# Fitting a minibinder to a Pinibacter oxidoreductase

How can a small protein grip a surface that mixes oily side chains with charges and exposed backbone? Nonpolar groups favor burial, while polar groups need new partners once water is displaced. This site on an SgcJ/EcaC family oxidoreductase from Pinibacter poses both problems.

The target, possibly a single domain of the protein: MNEELKMRKLYEQLIAFWNMRSGDKISSLFADDGSIVGFDGTQENGRENINARLNEIFKNYKSNPFVYLIREVRFLSDSTALLRAVAGIMPEYGAEMNPDLNTIQSIVTVKKGDEWKIALLQITPASWLGRPEEVKALTKELEDAFKSAHGL

The starting binder, with 68 residues and three helices: GREELLEELKEYAKEAVEERGPKLLYSALAYYLGKNGYAPVNKEAKYYDYTDEHYDILAEAYEDAKSQ

Here is the predicted structure of the unmutated complex.
């Protein structure tokens, strides 16, 4: 399996573990000294801190699963890669996606032995200040991906 | 019960992967549960109120389909 496919599978695994609401599984994908910067700008440094913070979030907040599109996988070196994605929250039946919850995600990975681990996950609200057409375009793109995956 | 719903979800997952591929599989399974009334909608926060059992069977069905 090529290295690009490994990166795509790593991201899909990250999202699946997030949707399963397991800080233990999510944090296992991070390097020991990895970091996450969340939607609200809060930074957690270190796998153990990431685990604790995510489990706290899942205890206190609920949401629907992510809908996502991988934008780019780029290898910066033999041992460092960048993955870019966009994501939104699956709507309930009959509803539209909430564009305020859309995100742009950047992920830096490092190769540890034969495994890729997340060094940084940056999550940014996809707000495009002053450009509502960009927000609408992203929302439609995510909705189309969601409909295609659900046979709608 | 639980086993019947799990088997229903596994069958849906197999069909979904065969027809549309594995992309966004977890959200498709979760949407199936909500759309078909197995999980109630939280009207204030606009999400499905999945129970712990729902999360367990979602994870099991997802992993089952992924391993095929």
């Amino acid at each position: 399996m090529n290295e690009e496919l490994k990166m795509r599978k790593l991201y899909e695994q990250l999202i699946a573990f997030w949707n399963m609401r397991s800080g233990d599984k999510i944090s296992s994908l991070f390097a020991d000294d990895g970091s996450i910067v969340g939607f609200d700008g809060t930074q957690e440094n270190g796998r153990e801190n990431i685990n604790a913070r995510l489990n706290e979030i899942f205890k206190n907040y609920k949401s629907n699963p992510f809908v996502y599109l991988i934008r780019e996988v780029r290898f910066l070196s033999d041992s460092t890669a960048l993955l870019r994605a966009v994501a939104g929250i699956m709507p309930e039946y009959g509803a539209e996606m909430n564009p305020d919850l859309n995100t742009i995600q950047s992920i830096v990975t490092v190769k540890k032995g034969d495994e890729w681990k997340i060094a940084l996950l940056q999550i940014t609200p996809a707000s495009w200040l002053g450009r509502p057409e960009e927000v609408k375009a992203l929302t439609k793109e995510l909705e189309d991906a969601f409909k295609s995956a659900h046979g709608l | 019960g639980r086993e019947e719903l799990l088997e229903e979800l596994k069958e849906y997952a197999k069909e979904a992967v065969e027809e549309r591929g594995p992309k966004l599989l977890y959200s498709a399974l979760a949407y199936y549960l909500g759309k078909n009334g197995y999980a109630p909608v939280n009207k204030e926060a606009k999400y499905y109120d999945y129970t712990d059992e729902h999360y367990d069977i979602l994870a099991e069905a997802y992993e089952d389909a992924k391993s095929q």

All structures and outcomes here are computer predictions, and none has been confirmed by experiment. Each step makes substitutions in the current lead, the best design so far, and is compared with it. Target residues are marked as such, and all others belong to the binder.

## The central helix and its surroundings

Step 1. What happens with Arg20Pro, Ser27His and Tyr62Trp, one in each helix?

Result: Computed binding goes down sharply. In the current lead, Arg20 hydrogen-bonds to the backbone of target Ala149, the Ser27 backbone bonds to target His150, and Tyr62 rests on target Ala16 and Met20. The variant cannot be placed reliably. Proline may disturb the first helix, or the larger rings may crowd the interface.

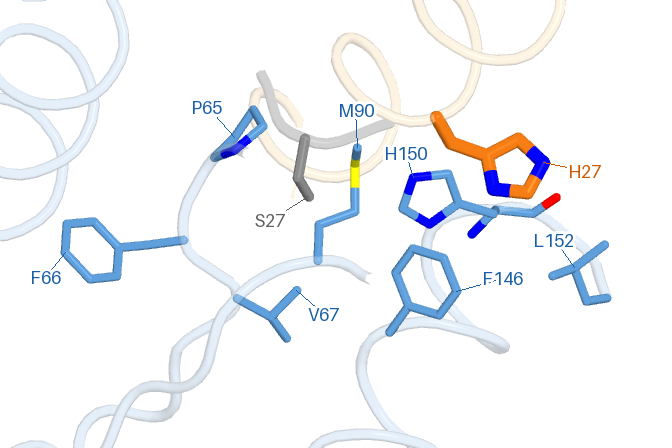
Ser27His, overlaid on the earlier design's pose near target Phe66 and His150, with the old side chain gray, the new one orange and target residues blue. Dashes in these pictures mark polar contacts in a single prediction; the text counts only contacts that most of the models share.

Step 2. How do the loop substitutions Lys46Tyr and Tyr48Leu fare?

Result: The pair scores far below the current lead. Lys46 only grazes the target, whereas Tyr48 lies against target Met90 and Glu92 and hydrogen-bonds to the backbone of target Tyr93. Leucine lacks both ring and hydroxyl, making it the likelier cause, although the variant's position is too uncertain to check.

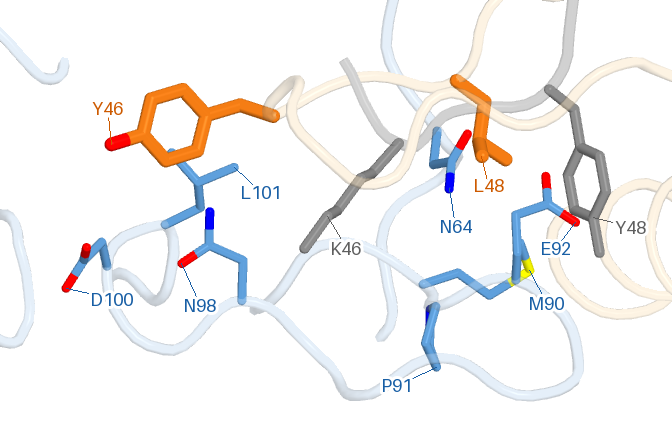
Tyr48Leu and Lys46Tyr near target Asn64, Met90 and Glu92.

Step 3. What about Lys23Pro, in the loop before the central helix, with Ala28Val inside that helix?

Result: Computed binding is essentially unchanged, and neither is kept. Position 23 has little contact either way. Val28 touches target Ala149 as well as His150, but the backbone bond from Ala28 to that histidine is gone. Elsewhere, Lys66 gains a salt bridge with target Glu12. Gains and losses may cancel.

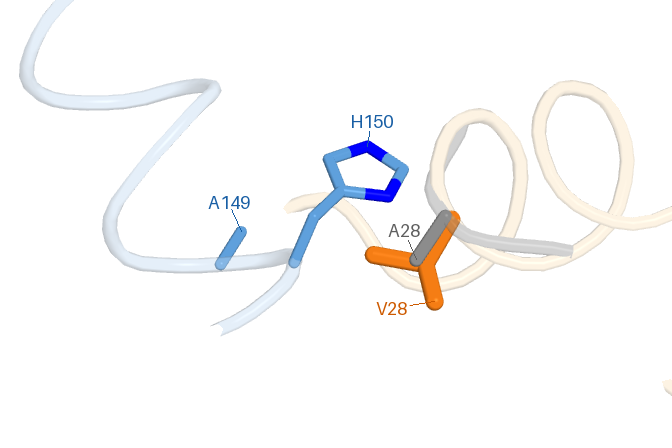
Ala28Val beside target Ala149 and His150.

Step 4. Where do Lys23Gln, Tyr31Asp and Tyr48Phe take the design?

Result: It scores far lower, with no dependable placement on the target. Lys23 is peripheral, but Tyr31 sits among target Met90, Tyr93, Phe146, His150 and Leu152. Aspartate would bring a charge into this largely nonpolar patch, and Phe48 lacks the hydroxyl that can bond to the target's backbone. Either could be costly.

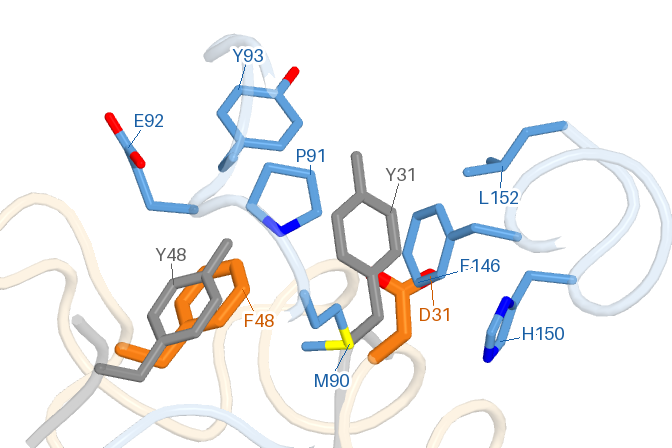
Tyr31Asp and Tyr48Phe near target Met90, Tyr93 and Phe146.

Step 5. What does Tyr50Phe do in the long loop after the central helix?

Result: It scores level with the current lead and is set aside. Tyr50 only brushes target Lys62, Asn64, Pro65 and Met90. Phe50 gains a bond from its backbone to target Lys62 without evident benefit, and the missing hydroxyl seems to matter little.

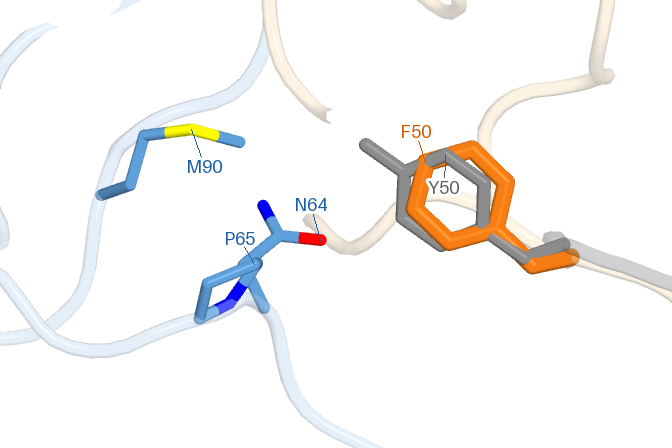
Tyr50Phe beside target Asn64, Pro65 and Met90.

## The third helix and the connecting loops

Step 6. How does the third helix respond to Ala59Val?

Result: Computed binding goes down. Both side chains touch target Met20, but distant Leu24 loses contact with target Ala145. Branched valine may nudge the binder out of position, and it also suits a helix less well than alanine.

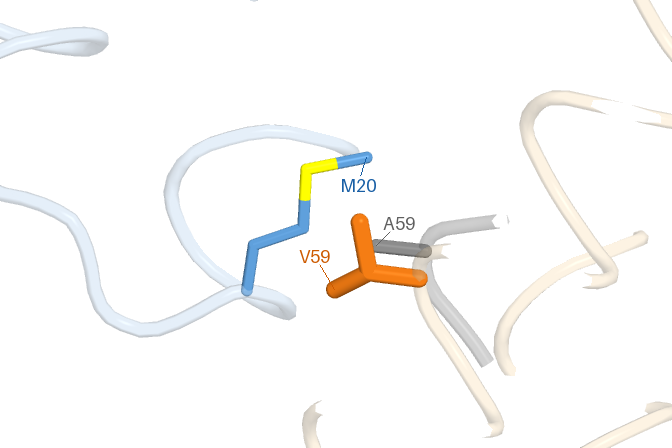
Ala59Val next to target Met20.

Step 7. What follows from Leu24Asn, Ala45Lys and Tyr47Glu, all in loops?

Result: Computed binding goes up, and all three enter the current lead. Asn24 keeps leucine's contacts with target Val67 and Tyr68, gives up those with target Ala145 and Ala149, and hydrogen-bonds to target Tyr68 through both side chain and backbone. An amide is well suited to pairing with an exposed strand.

Lys45 bonds to the backbone of target Lys62, where alanine had no lasting contact. Glu47 bonds to the backbone of target Asn64, a residue that tyrosine simply leaned on. These bonds plausibly outweigh the loss of the Ala28 bond to target His150 and the Tyr31 contact with target Leu152, though no single substitution can be credited.

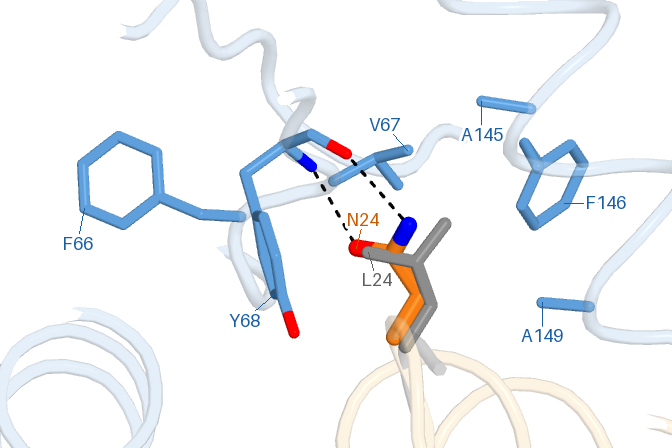
Leu24Asn beside target Val67 and Tyr68.

Step 8. What is the effect of Pro22Ile and Asn24Ile in the short loop?

Result: The variant scores below the current lead. Ile22 reaches target His150, which proline did not, and Ile24 touches target Tyr68 and Ala149. However, the hydrogen bonds at position 24 disappear, and Arg20 loses its hold on target Ala149 and His150. The added nonpolar contact apparently fails to compensate.

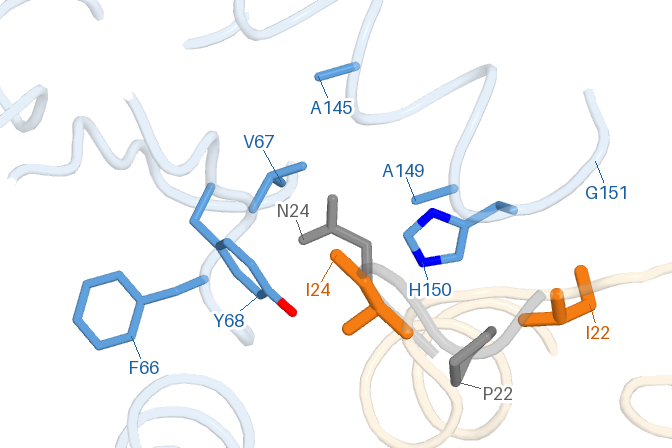
Asn24Ile and Pro22Ile near target Tyr68, Ala149 and His150.

Step 9. How does Tyr48Glu combine with Ala59Ser?

Result: Computed binding falls steeply. Glu48 still hydrogen-bonds to target Asn64 and Tyr93, but it loses the ring's contact with target Met90 and puts a negative charge beside target Glu92. Ser59 still touches target Met20, though it is more polar than alanine. Hydrogen bonds alone may be insufficient at position 48, but serine could share the blame.

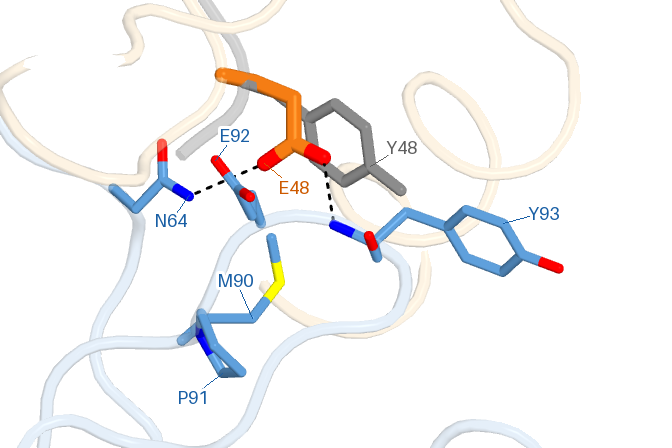
Tyr48Glu among target Asn64, Met90, Glu92 and Tyr93.

## The helical faces

Step 10. What does Tyr31Phe do in the central helix?

Result: It scores above the current lead and is carried forward. Phe31 keeps tyrosine's contacts with target Met90, Tyr93, Phe146 and His150, and also reaches target Leu152. Only a hydroxyl has been removed, which suggests that this patch prefers a wholly nonpolar side chain.

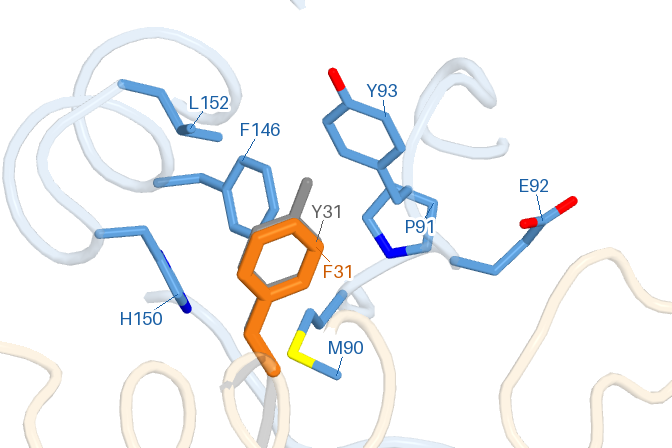
Tyr31Phe among target Met90, Tyr93, Phe146, His150 and Leu152.

Step 11. And what of Tyr62Phe in the third helix?

Result: Computed binding holds steady, so Tyr62 stays. Either ring rests on target Ala16 and Met20, and the hydroxyl appears to be neither a help nor a burden here.

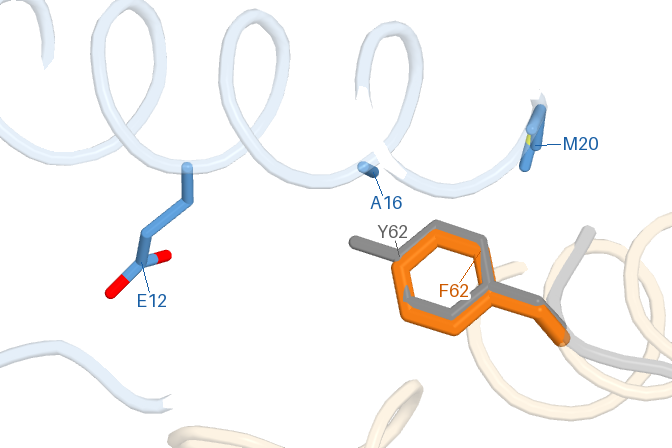
Tyr62Phe near target Glu12, Ala16 and Met20.

Step 12. What comes of Tyr12Met in the first helix with Pro22Ser just beyond it?

Result: Computed binding goes up, and both are kept. Tyr12 only skims target His150, and methionine makes no lasting contact. Ser22 hydrogen-bonds to target Glu12, which proline's side chain cannot do. That bond is a plausible source of the gain, although Arg20 loses contact with target His150 and Tyr26 loses its bond to target Asn19.

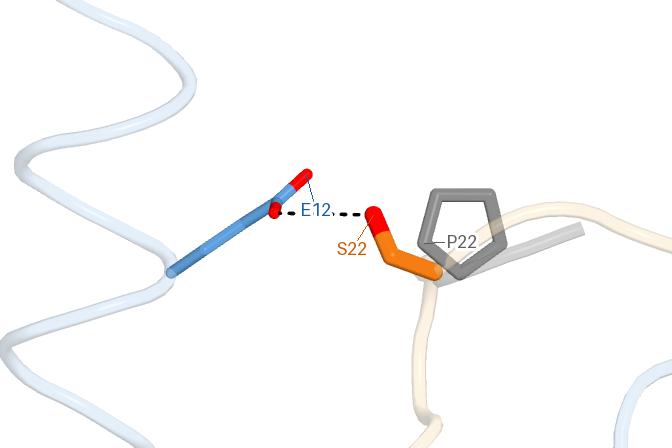
Pro22Ser beside target Glu12.

Step 13. How do Met12Tyr, Glu18Lys and Phe31Val perform together?

Result: The variant scores higher and becomes the current lead. The restored Tyr12 now bonds to the backbone of target His150 and touches target Leu152. Position 18 stays clear of the target, so contacts reveal no role for it.

Val31 retains phenylalanine's contacts with target Met90, Tyr93, Phe146 and His150, so a ring seems unnecessary. Arg20 and Ser27 gain bonds to the backbones of target His150 and Phe66, respectively. The smaller valine may let the helices settle closer, but its effect is not isolated.

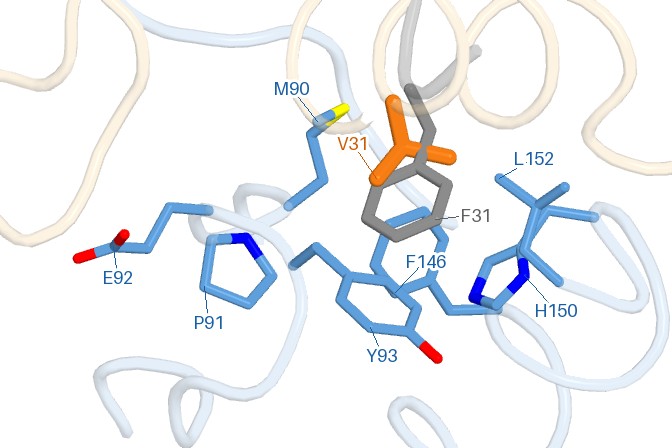
Phe31Val among target Met90, Tyr93, Phe146 and His150.

## The target's C-terminal end and the loops around its Arg21

Step 14. What happens with Tyr12Met, Lys45Tyr and, in the third helix, Tyr55Trp?

Result: The design scores far below the current lead. Met12 gives up tyrosine's contacts with target His150 and Leu152, and Tyr45 loses lysine's bond to target Lys62. Trp55 stays against target Arg21 but trades target Lys62 for Asn64 and Pro65. A new salt bridge from Asp52 to target Lys62 does not rescue it. Met12 was part of a gain in step 12, so its cost, if any, probably depends on its neighbors.

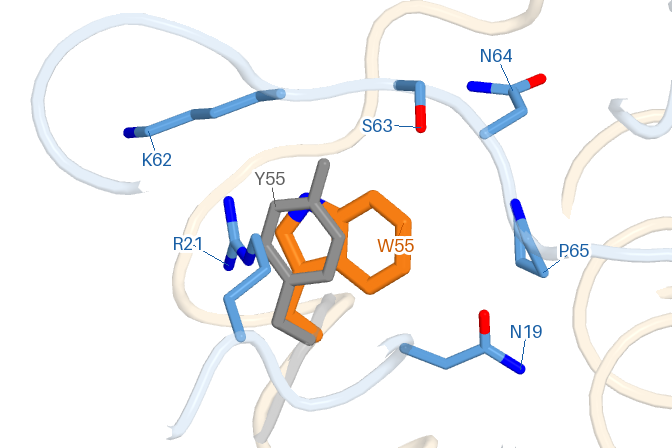
Tyr55Trp near target Arg21, Lys62, Asn64 and Pro65.

Step 15. What does Ala28Ile do on its own?

Result: Computed binding drops sharply. Isoleucine touches target Ala149 and His150 just as alanine does, but Tyr12 and Arg20 lose their bonds to the backbone of target His150. Despite new contacts elsewhere, the extra bulk seems to wedge this region apart. Valine was tolerated in step 3, though it is smaller and sat in a different design.

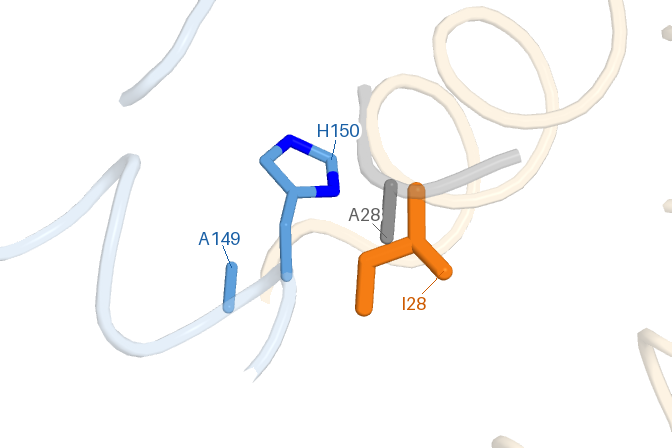
Ala28Ile against target Ala149 and His150.

Step 16. How do Tyr12Asp, Tyr55His and Glu63Lys fare across the outer helices?

Result: Together they score far lower. Asp12 loses tyrosine's contacts with target His150 and Leu152, His55 keeps target Arg21 but loses target Lys62, and Lys63 lacks glutamate's contact with target Met20. Arg20 also loses its bond to target His150. The losses are too widespread to assign to one substitution.

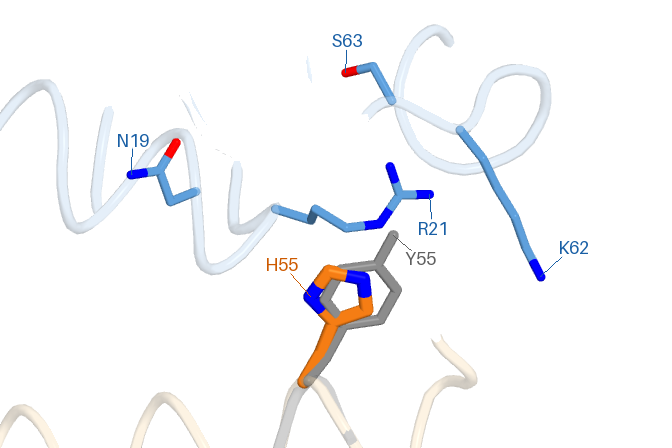
Tyr55His near target Asn19, Arg21 and Lys62.

## What this target wants from a binder

The best design comes from step 13 and scores far above the start, with a confidently predicted interface. It carries Glu18Lys, Pro22Ser, Leu24Asn, Tyr31Val, Ala45Lys and Tyr47Glu.

Its sequence: GREELLEELKEYAKEAVKERGSKNLYSALAVYLGKNGYAPVNKEKKEYDYTDEHYDILAEAYEDAKSQ

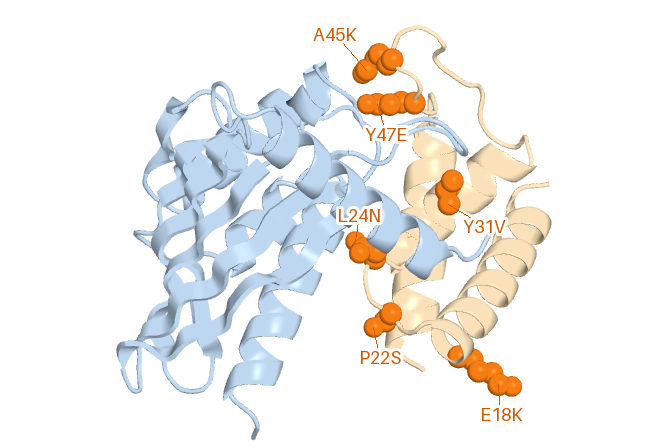
The final complex, with the target pale blue, the binder pale orange and side chains that differ from the start as orange spheres.

The predictions favor a nonpolar center ringed by hydrogen bonds to the target's backbone. At the center, position 31 suits valine or phenylalanine against target Met90, Tyr93 and Phe146. Alanine is favored at 28, beside target His150, and at 59, beside target Met20. Either tyrosine or phenylalanine serves at 62. Tyr48 offers both a ring and a hydroxyl, and every variant replacing it scores far lower, although each has other substitutions too.

Around the rim, the favored design has polar groups that reach the target's backbone: Tyr12 and Arg20 at target His150, Asn24 at target Tyr68, Tyr26 at target Asn19, Ser27 at target Phe66, Lys45 at target Lys62 and Glu47 at target Asn64. Support for these comes from grouped substitutions or modelled contacts alone.

The predictions most directly disfavor isoleucine at 28 and valine at 59. More tentatively, they argue against acidic residues at 31 or 48, replacing Tyr55, and trading the rim's hydrogen bonds for nonpolar bulk.